Fitting a nanobody to an NrdH-like glutaredoxin

A tyrosine on one strand of an NrdH-like glutaredoxin offered a binder both a ring to lean against and a chance to form hydrogen bonds. This protein was the target for a series of nanobody variants, each compared with the best design so far, called the reference. All structures and effects on binding were computed, and none was tested by experiment.

Target sequence: MLYEPLMTVYTKPADAVPVCQQCNATKRKLDQLQKDGKLAMYVSIDVTDPANAHVLEMLEARGVRQTPYVIVTQEKGGEGTTELDAWGGYIPDKLVEWAR

Starting nanobody: EVQLVESGGGLVQPGGSLRLSCAASDYTVSTNPNGWYRQAPGKGREFVAAIQWSGSTNYADSVKGRFTISRDNSKNTVYLQMNSLRAEDTAVYYCAAYVGGVPATRYWGQGTQVTVSS

The two are predicted to dock like this:
């Protein structure tokens, strides 16, 4: 059984200093897609939260130093999770592609 | 290990209300996203509601205005208040938790049955 693809957004909060404009644009687009009924769920992870310090280390180990960073995964029931796509920065066409 | 235990399901008449609870252990609801999904017999699991760590909420169109997701950080519990229930809300309701990592890991509870019937 395959679940719908899930976008996980590694991001800074809206009040970050310096501001992460691409983070904010990404969240605005995702929220609009949800409001329009085109996206059910996305997960946002605040990389500046001390509780998420290990997430930032894992991103760095993957060679990722940029926010926003998005990973698209698909869960196969009982079989684990497959990564389908990943990108850095604000890419609205990819957000629209994976919204569903 | 993350454990999610749903409760509060049952049999209710159309127009009635139920409050579902999802008690979490080894997982902090105040710093991680949570969601509610449901699965009717013979159908796929569908999204119902979500709450982000920021407190922002989102709902499926079919439940907007009737269902409310919330959390109580002191009890480490997420809730789904379901009002104006209809027969089509009949399903097993699952709590989902999303734990940070690369990629994030989703955990499911065991589910709680909600049956809306005359």
């Amino acid at each position: 059984m395959l679940y719908e693809p899930l976008m996980t957004v590694y991001t800074k909060p809206a009040d970050a200093v310096p501001v992460c404009q691409q983070c904010n644009a990404t969240k605005r687009k995702l929220d609009q897609l949800q409001k329009d009924g085109k996206l059910a769920m996305y997960v946002s992870i605040d990389v500046t939260d001390p509780a998420n310090a290990h997430v930032l280390e894992m991103l760095e180990a993957r060679g990722v130093r940029q926010t926003p960073y998005v990973i698209v995964t698909q869960e196969k029931g009982g079989e684990g999770t497959t990564e389908l796509d990943a990108w850095g920065g604000y890419i609205p066409d990819k957000l629209v592609e994976w919204a569903r | 290990e993350v454990q999610l235990v749903e409760s509060g399901g049952g049999l209710v008449q159309p127009g009635g209300s139920l409050r579902l609870s999802c008690a979490a252990s080894d997982y902090t609801v105040s710093t991680n996203p949570n969601g509610w999904y449901r699965q009717a017999p013979g159908k796929g699991r569908e999204f119902v509601a979500a709450i982000q760590w920021s407190g922002s909420t989102n709902y499926a169109d079919s439940v907007k205005g009737r269902f409310t997701i919330s959390r109580d950080n002191s009890k480490n519990t997420v809730y789904l208040q379901m009002n104006s229930l209809r027969a089509e809300d009949t399903a097993v309701y699952y709590c989902a938790a999303y734990v940070g990592g690369v990629p994030a890991t989703r955990y499911w509870g065991q589910g709680t049955q909600v049956t809306v019937s005359s």

With each chain numbered sequentially, rather than by an antibody scheme, that tyrosine was target Y10. In the starting model, the binder's CDR3 loop hydrogen-bonded to it through the backbone of G101 and A104, while binder V102 nestled against target Y10, M58 and L59. CDR2 and the nearby framework lay along target residues 40 to 46.

The first variant changed P to L at position 103 of the binder, where the CDR3 proline rested on target T73. It came out far behind in the prediction. The model could no longer place the nanobody reliably. Proline restricts the backbone, so leucine may have loosened a loop shape needed for docking.

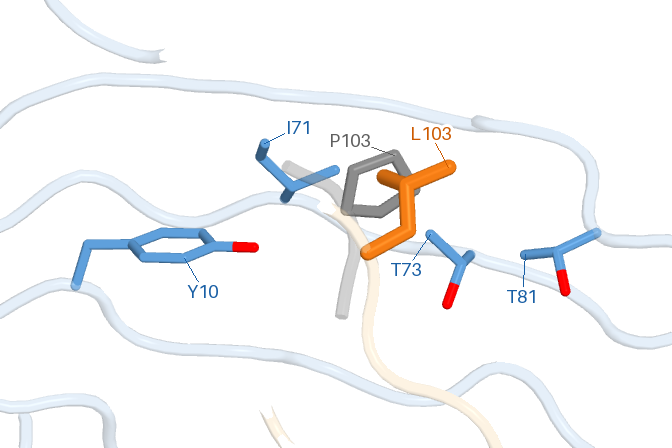
P to L at position 103 beside target Y10, I71 and T73, with the old side chain gray, the new one orange and target residues blue. Here and below, any dashes link polar atoms that lie close in one sampled model; the description keeps to bonds found in a majority of the models.

In CDR2, A to Y at position 50 enlarged a side chain that touched target M41. The variant scored about level with the reference and was not kept. The tyrosine still met M41 and added a hydrogen bond to the backbone of target Y42, but binder P33 lost contact with target V43. Gain and loss may have cancelled.

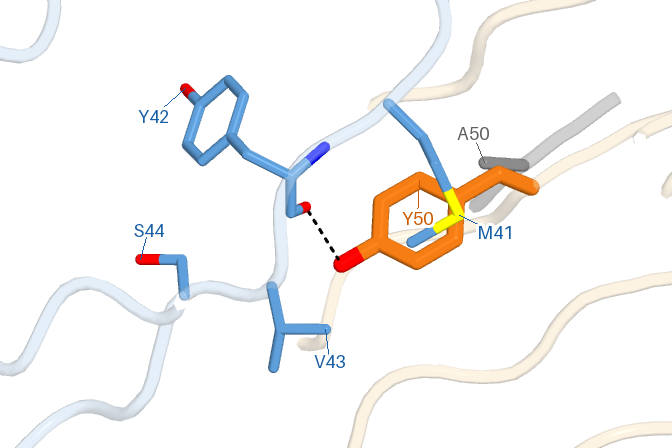
A to Y at position 50, with target M41, Y42, V43 and S44.

That CDR1 proline, which lay against target V43, was itself replaced by P to Y at position 33. The prediction hardly moved, and the reference stayed. The new ring reached both target M41 and V43, while binder A50 lost M41, suggesting that contact had merely shifted between neighbors.

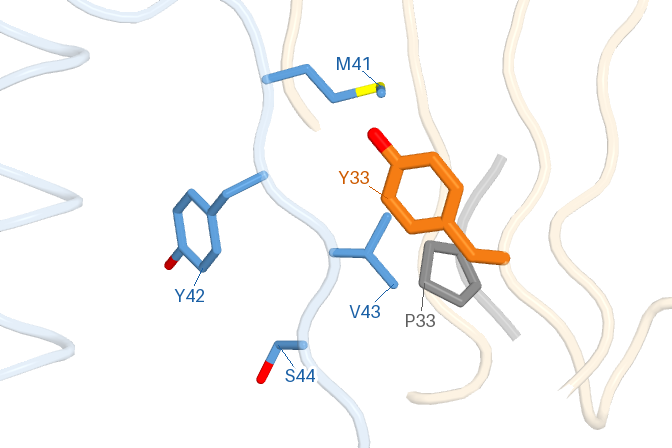
P to Y at position 33, alongside target residues M41 through S44.

The next variant paired A to S at position 50 with P to L at position 103, altering residues that touched target M41 and T73, respectively. It scored far below the reference, with no dependable binding arrangement. The leucine had done similar damage alone, so little could be learned about the serine.

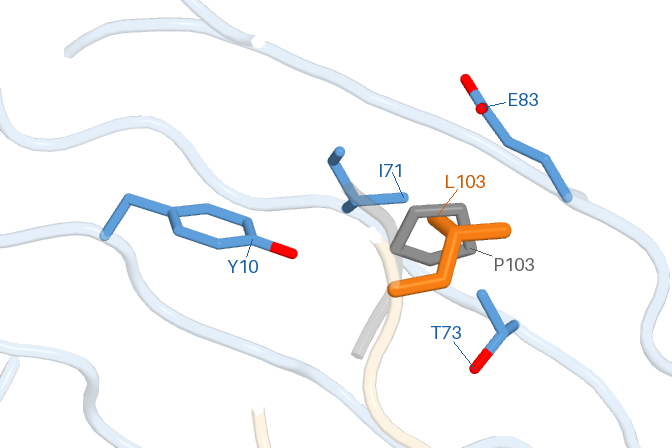
P to L at position 103, with target Y10, I71, T73 and E83.

In CDR3, Y to R at position 98 replaced a ring that covered target L6, M41 and V43. This variant came out behind in the prediction, and its placement on the target was uncertain. A charged side chain was probably a poor match for that nonpolar patch.

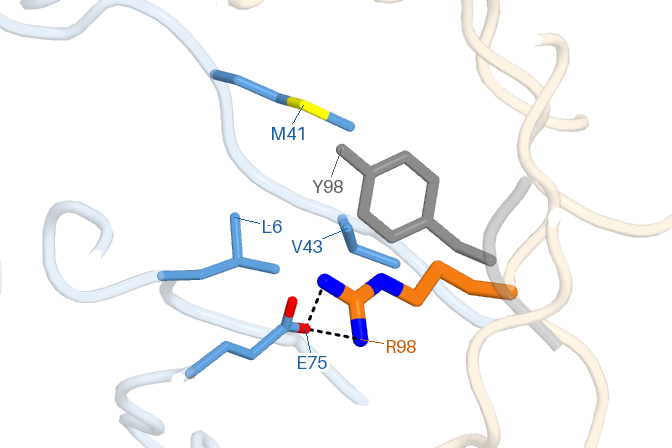
Y to R at position 98, near target L6, M41, V43 and E75.

Further along the loop, G to Y at position 100 added a ring where glycine had only grazed target I45 and V55. The variant scored above the reference and took its place. The tyrosine lay against target V43, I45 and N52, apparently covering surface that glycine had left open. Binder P103 also reached target I71, and binder A104 gained contact and a backbone hydrogen bond with target T8, although binder A50 parted from target M41.

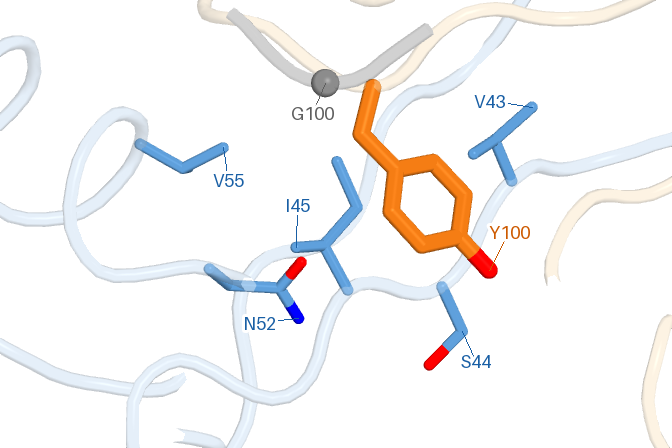
G to Y at position 100, with target V43, I45, N52 and V55.

On this background came W to E at position 53, Y to Q at position 98 and R to A at position 106. Binder W53 now had no consistent partner, Y98 covered target L6, M41 and V43, and binder R106 formed salt bridges with target E4 and E75. The combination fell far behind in the prediction. No reliable complex emerged, perhaps because ring packing and charge pairing were given up with nothing to replace them.

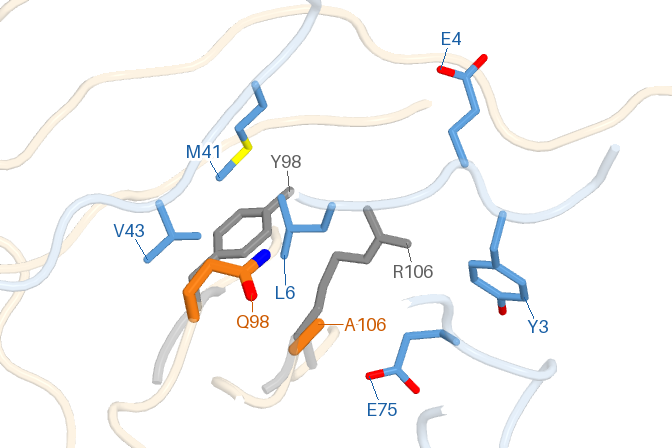
Y to Q at position 98 and R to A at position 106, with target E4, L6, M41, V43 and E75.

A related variant again made Y to Q at position 98 and R to A at position 106, this time with Q to R at position 52, where the CDR2 glutamine had hydrogen-bonded to the backbone of target Y42. It came out ahead in the prediction and became the reference.

The nanobody had shifted. Its R52 formed a salt bridge with D31 on a target helix, its Q98 touched target V43, and its A106 touched target M41. In the framework, binder Y37 gained target A40 and M41, and binder F47 gained target Q34, while some older contacts, including binder R45 with target Y3, disappeared. The new charge pair plausibly helped settle this arrangement, though no substitution was tested alone.

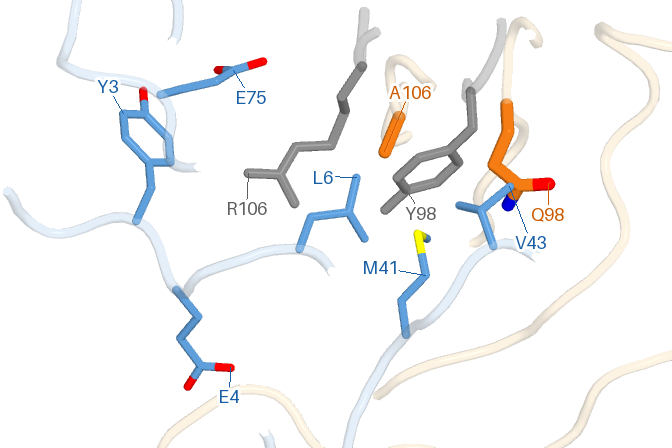
Target Y3, E4, L6, M41, V43 and E75 around Y to Q at position 98 and R to A at position 106.

In CDR2, W to E at position 53 was then combined with Y to T at position 59. The tryptophan lacked a stable contact, and the tyrosine only brushed target K35. This variant scored above the reference, and both substitutions were carried forward. The glutamate found no steady partner either, and the threonine remained at the fringe of K35, so the contacts did not explain the gain.

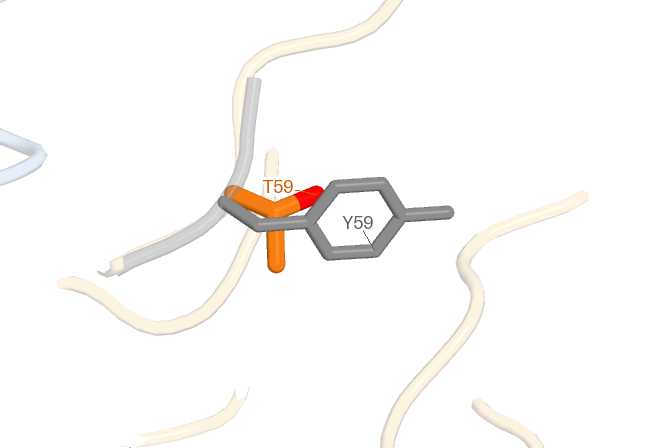
Y to T at position 59, with no target residue close enough to be drawn.

Back in CDR3, P to K at position 103 replaced the proline sitting on target T73. The prediction put it far behind. Lysine made no lasting contact, binder Y100 lost target V43 and I45, and binder G101 lost its bond to target Y10. A new hydrogen bond from binder Q98 to the backbone of target S44 evidently did not compensate. These spreading losses suggested that proline held its neighbors in position.

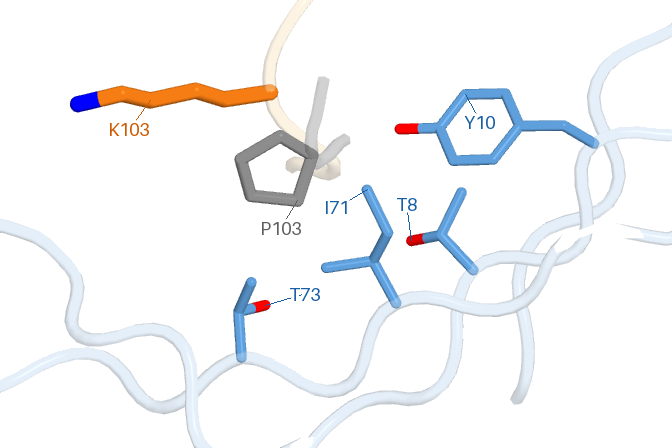
P to K at position 103, with target T8, Y10, I71 and T73.

The substitution R to W at position 52 exchanged the arginine paired with target D31 for a large aromatic ring. It scored far below the reference, and the model found no convincing fit. Tryptophan could not supply the positive charge, and its rigid bulk may also have been hard to accommodate.

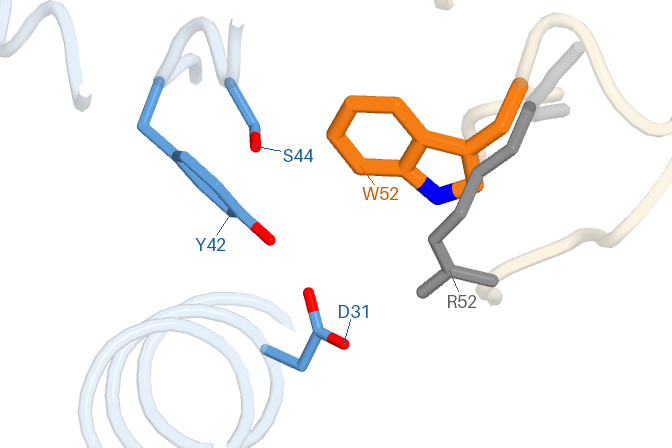
R to W at position 52, with the variant laid onto the reference's pose beside target D31, Y42 and S44.

Another variant joined R to Q at position 52 with G to Y at position 101. The arginine had paired with target D31, and the glycine backbone had bonded to target Y10. The pair came out far behind in the prediction. With the docking uncertain and both loops altered, the cost could not be divided between them.

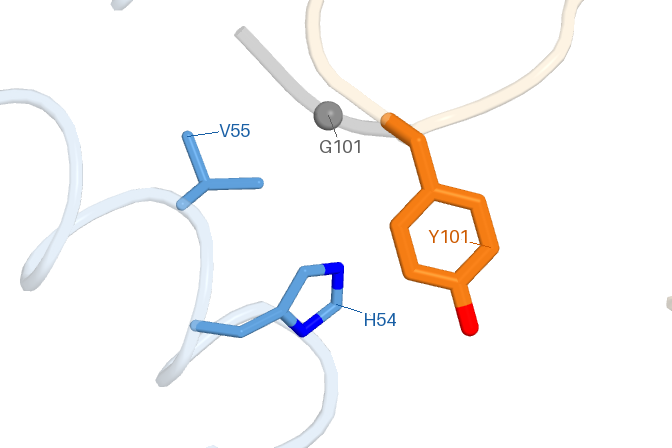
G to Y at position 101, near target H54 and V55.

Next came N to H at position 58, P to I at position 103 and T to K at position 105. The asparagine had touched target D31 and K35 while hydrogen-bonding to Q34 and the D31 backbone. The proline had rested on target T73, and the threonine had skimmed target E75. The variant scored far below the reference.

Histidine retained only target Q34, isoleucine still met target T73, and lysine leaned on target E75. Binder Y100 lost target N52, and the backbone bond to target Y10 passed from binder G101 to V102, which stopped packing against that tyrosine. A distorted CDR3 and reduced contact with the helix could both have contributed.

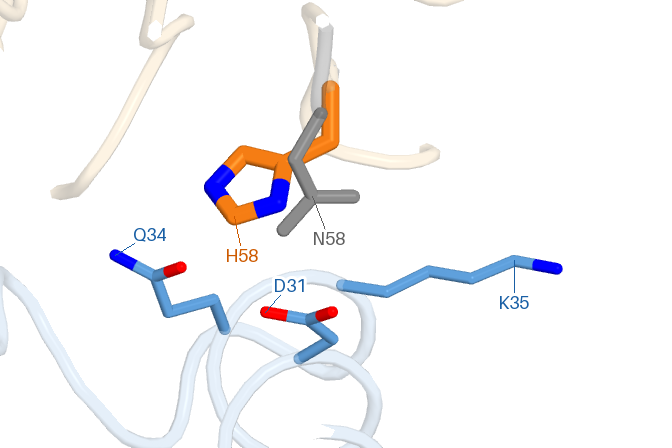
N to H at position 58, with target D31, Q34 and K35.

A further combination made T to D at position 59, Y to I at position 100 and A to H at position 104. The threonine had scarcely reached target K35, and the tyrosine had covered target V43, I45 and N52. The alanine had fitted against target T8 and V43, with a backbone bond to T8. This variant landed far behind in the prediction, without a trustworthy placement. Losing the ring or crowding the alanine's space might have been responsible.

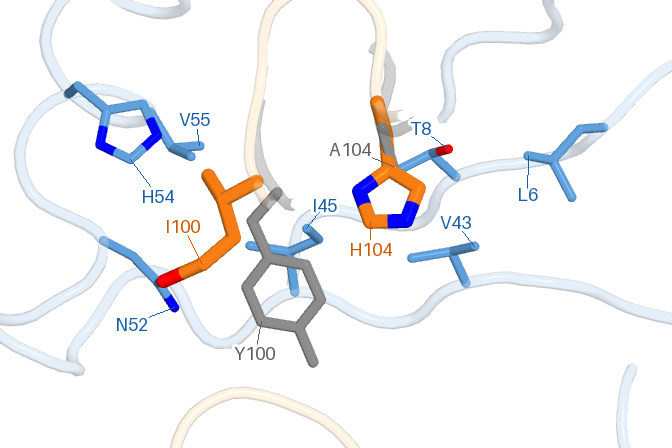
Y to I at position 100 and A to H at position 104, with target T8, V43, I45 and N52.

On its own, G to Y at position 101 replaced the glycine whose backbone bonded to target Y10. It scored far below the reference. The new ring found no regular partner, binder Y100 lost target N52, and binder V102 lost target Y10 and L59. The loop probably needed glycine's small size or backbone freedom here. This substitution could thus have accounted for the earlier loss when it accompanied glutamine at position 52.

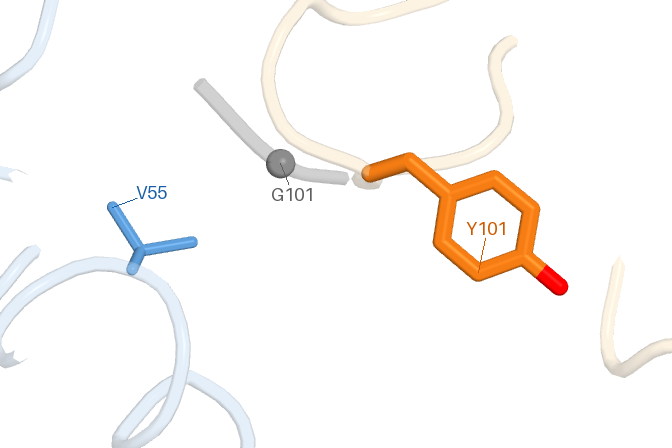
G to Y at position 101, beside target V55.

Then N to Y at position 58 was paired with P to L at position 103, changing the residue that met target D31, Q34 and K35 and the one that met target T73. The variant came out far behind in the prediction, and no clear binding mode was found. As leucine had already fared badly alone, the tyrosine's effect remained unresolved.

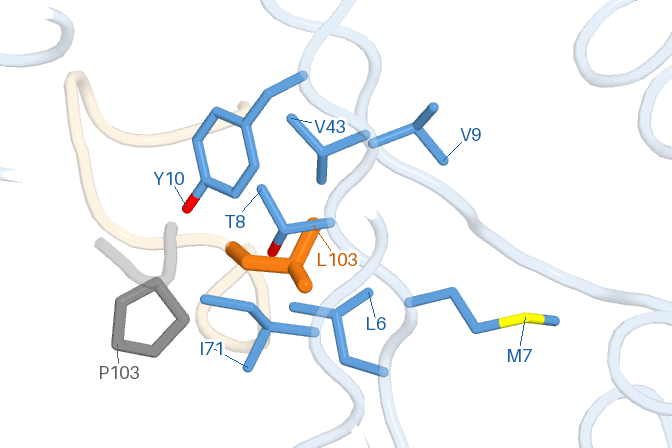
P to L at position 103, with the variant laid onto the reference's pose near target T8, Y10, V43 and I71.

The best design overall was the reference carrying R52, E53, T59, Q98, Y100 and A106. It scored far above the starting nanobody, and its interface was predicted with confidence.

Final nanobody: EVQLVESGGGLVQPGGSLRLSCAASDYTVSTNPNGWYRQAPGKGREFVAAIRESGSTNTADSVKGRFTISRDNSKNTVYLQMNSLRAEDTAVYYCAAQVYGVPATAYWGQGTQVTVSS

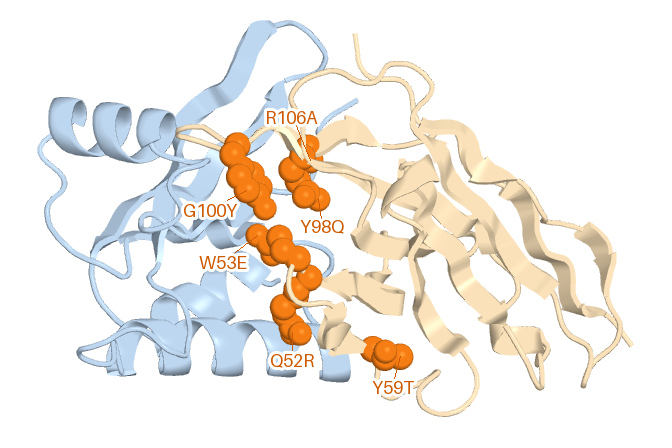
The whole final complex, with the target pale blue, the binder pale orange and side chains that differ from the start as orange spheres.

Against this target, the predictions favored a CDR3 that fitted closely around target Y10 and the adjoining nonpolar surface. That meant a tyrosine at binder position 100 over target V43 and I45, glycine at 101 for a backbone bond to Y10, and proline at 103 against target T73. The best design also kept a nonpolar valine at binder position 102 against target M58 and L59, and a small alanine at 104 beside target T8, though neither was varied alone.

At the target helix, the favored arrangement had a positive arginine at binder position 52 facing target D31, and a compact hydrogen-bonding asparagine at 58. Binder Y37, A106 and W108 supplied nonpolar cover for target M41. The predictions argued against replacing binder P103, adding a ring at 101, putting tryptophan at 52 or, in the starting arrangement, placing arginine at 98. An added aromatic ring helped where it reached uncovered surface and left the neighboring loop contacts intact.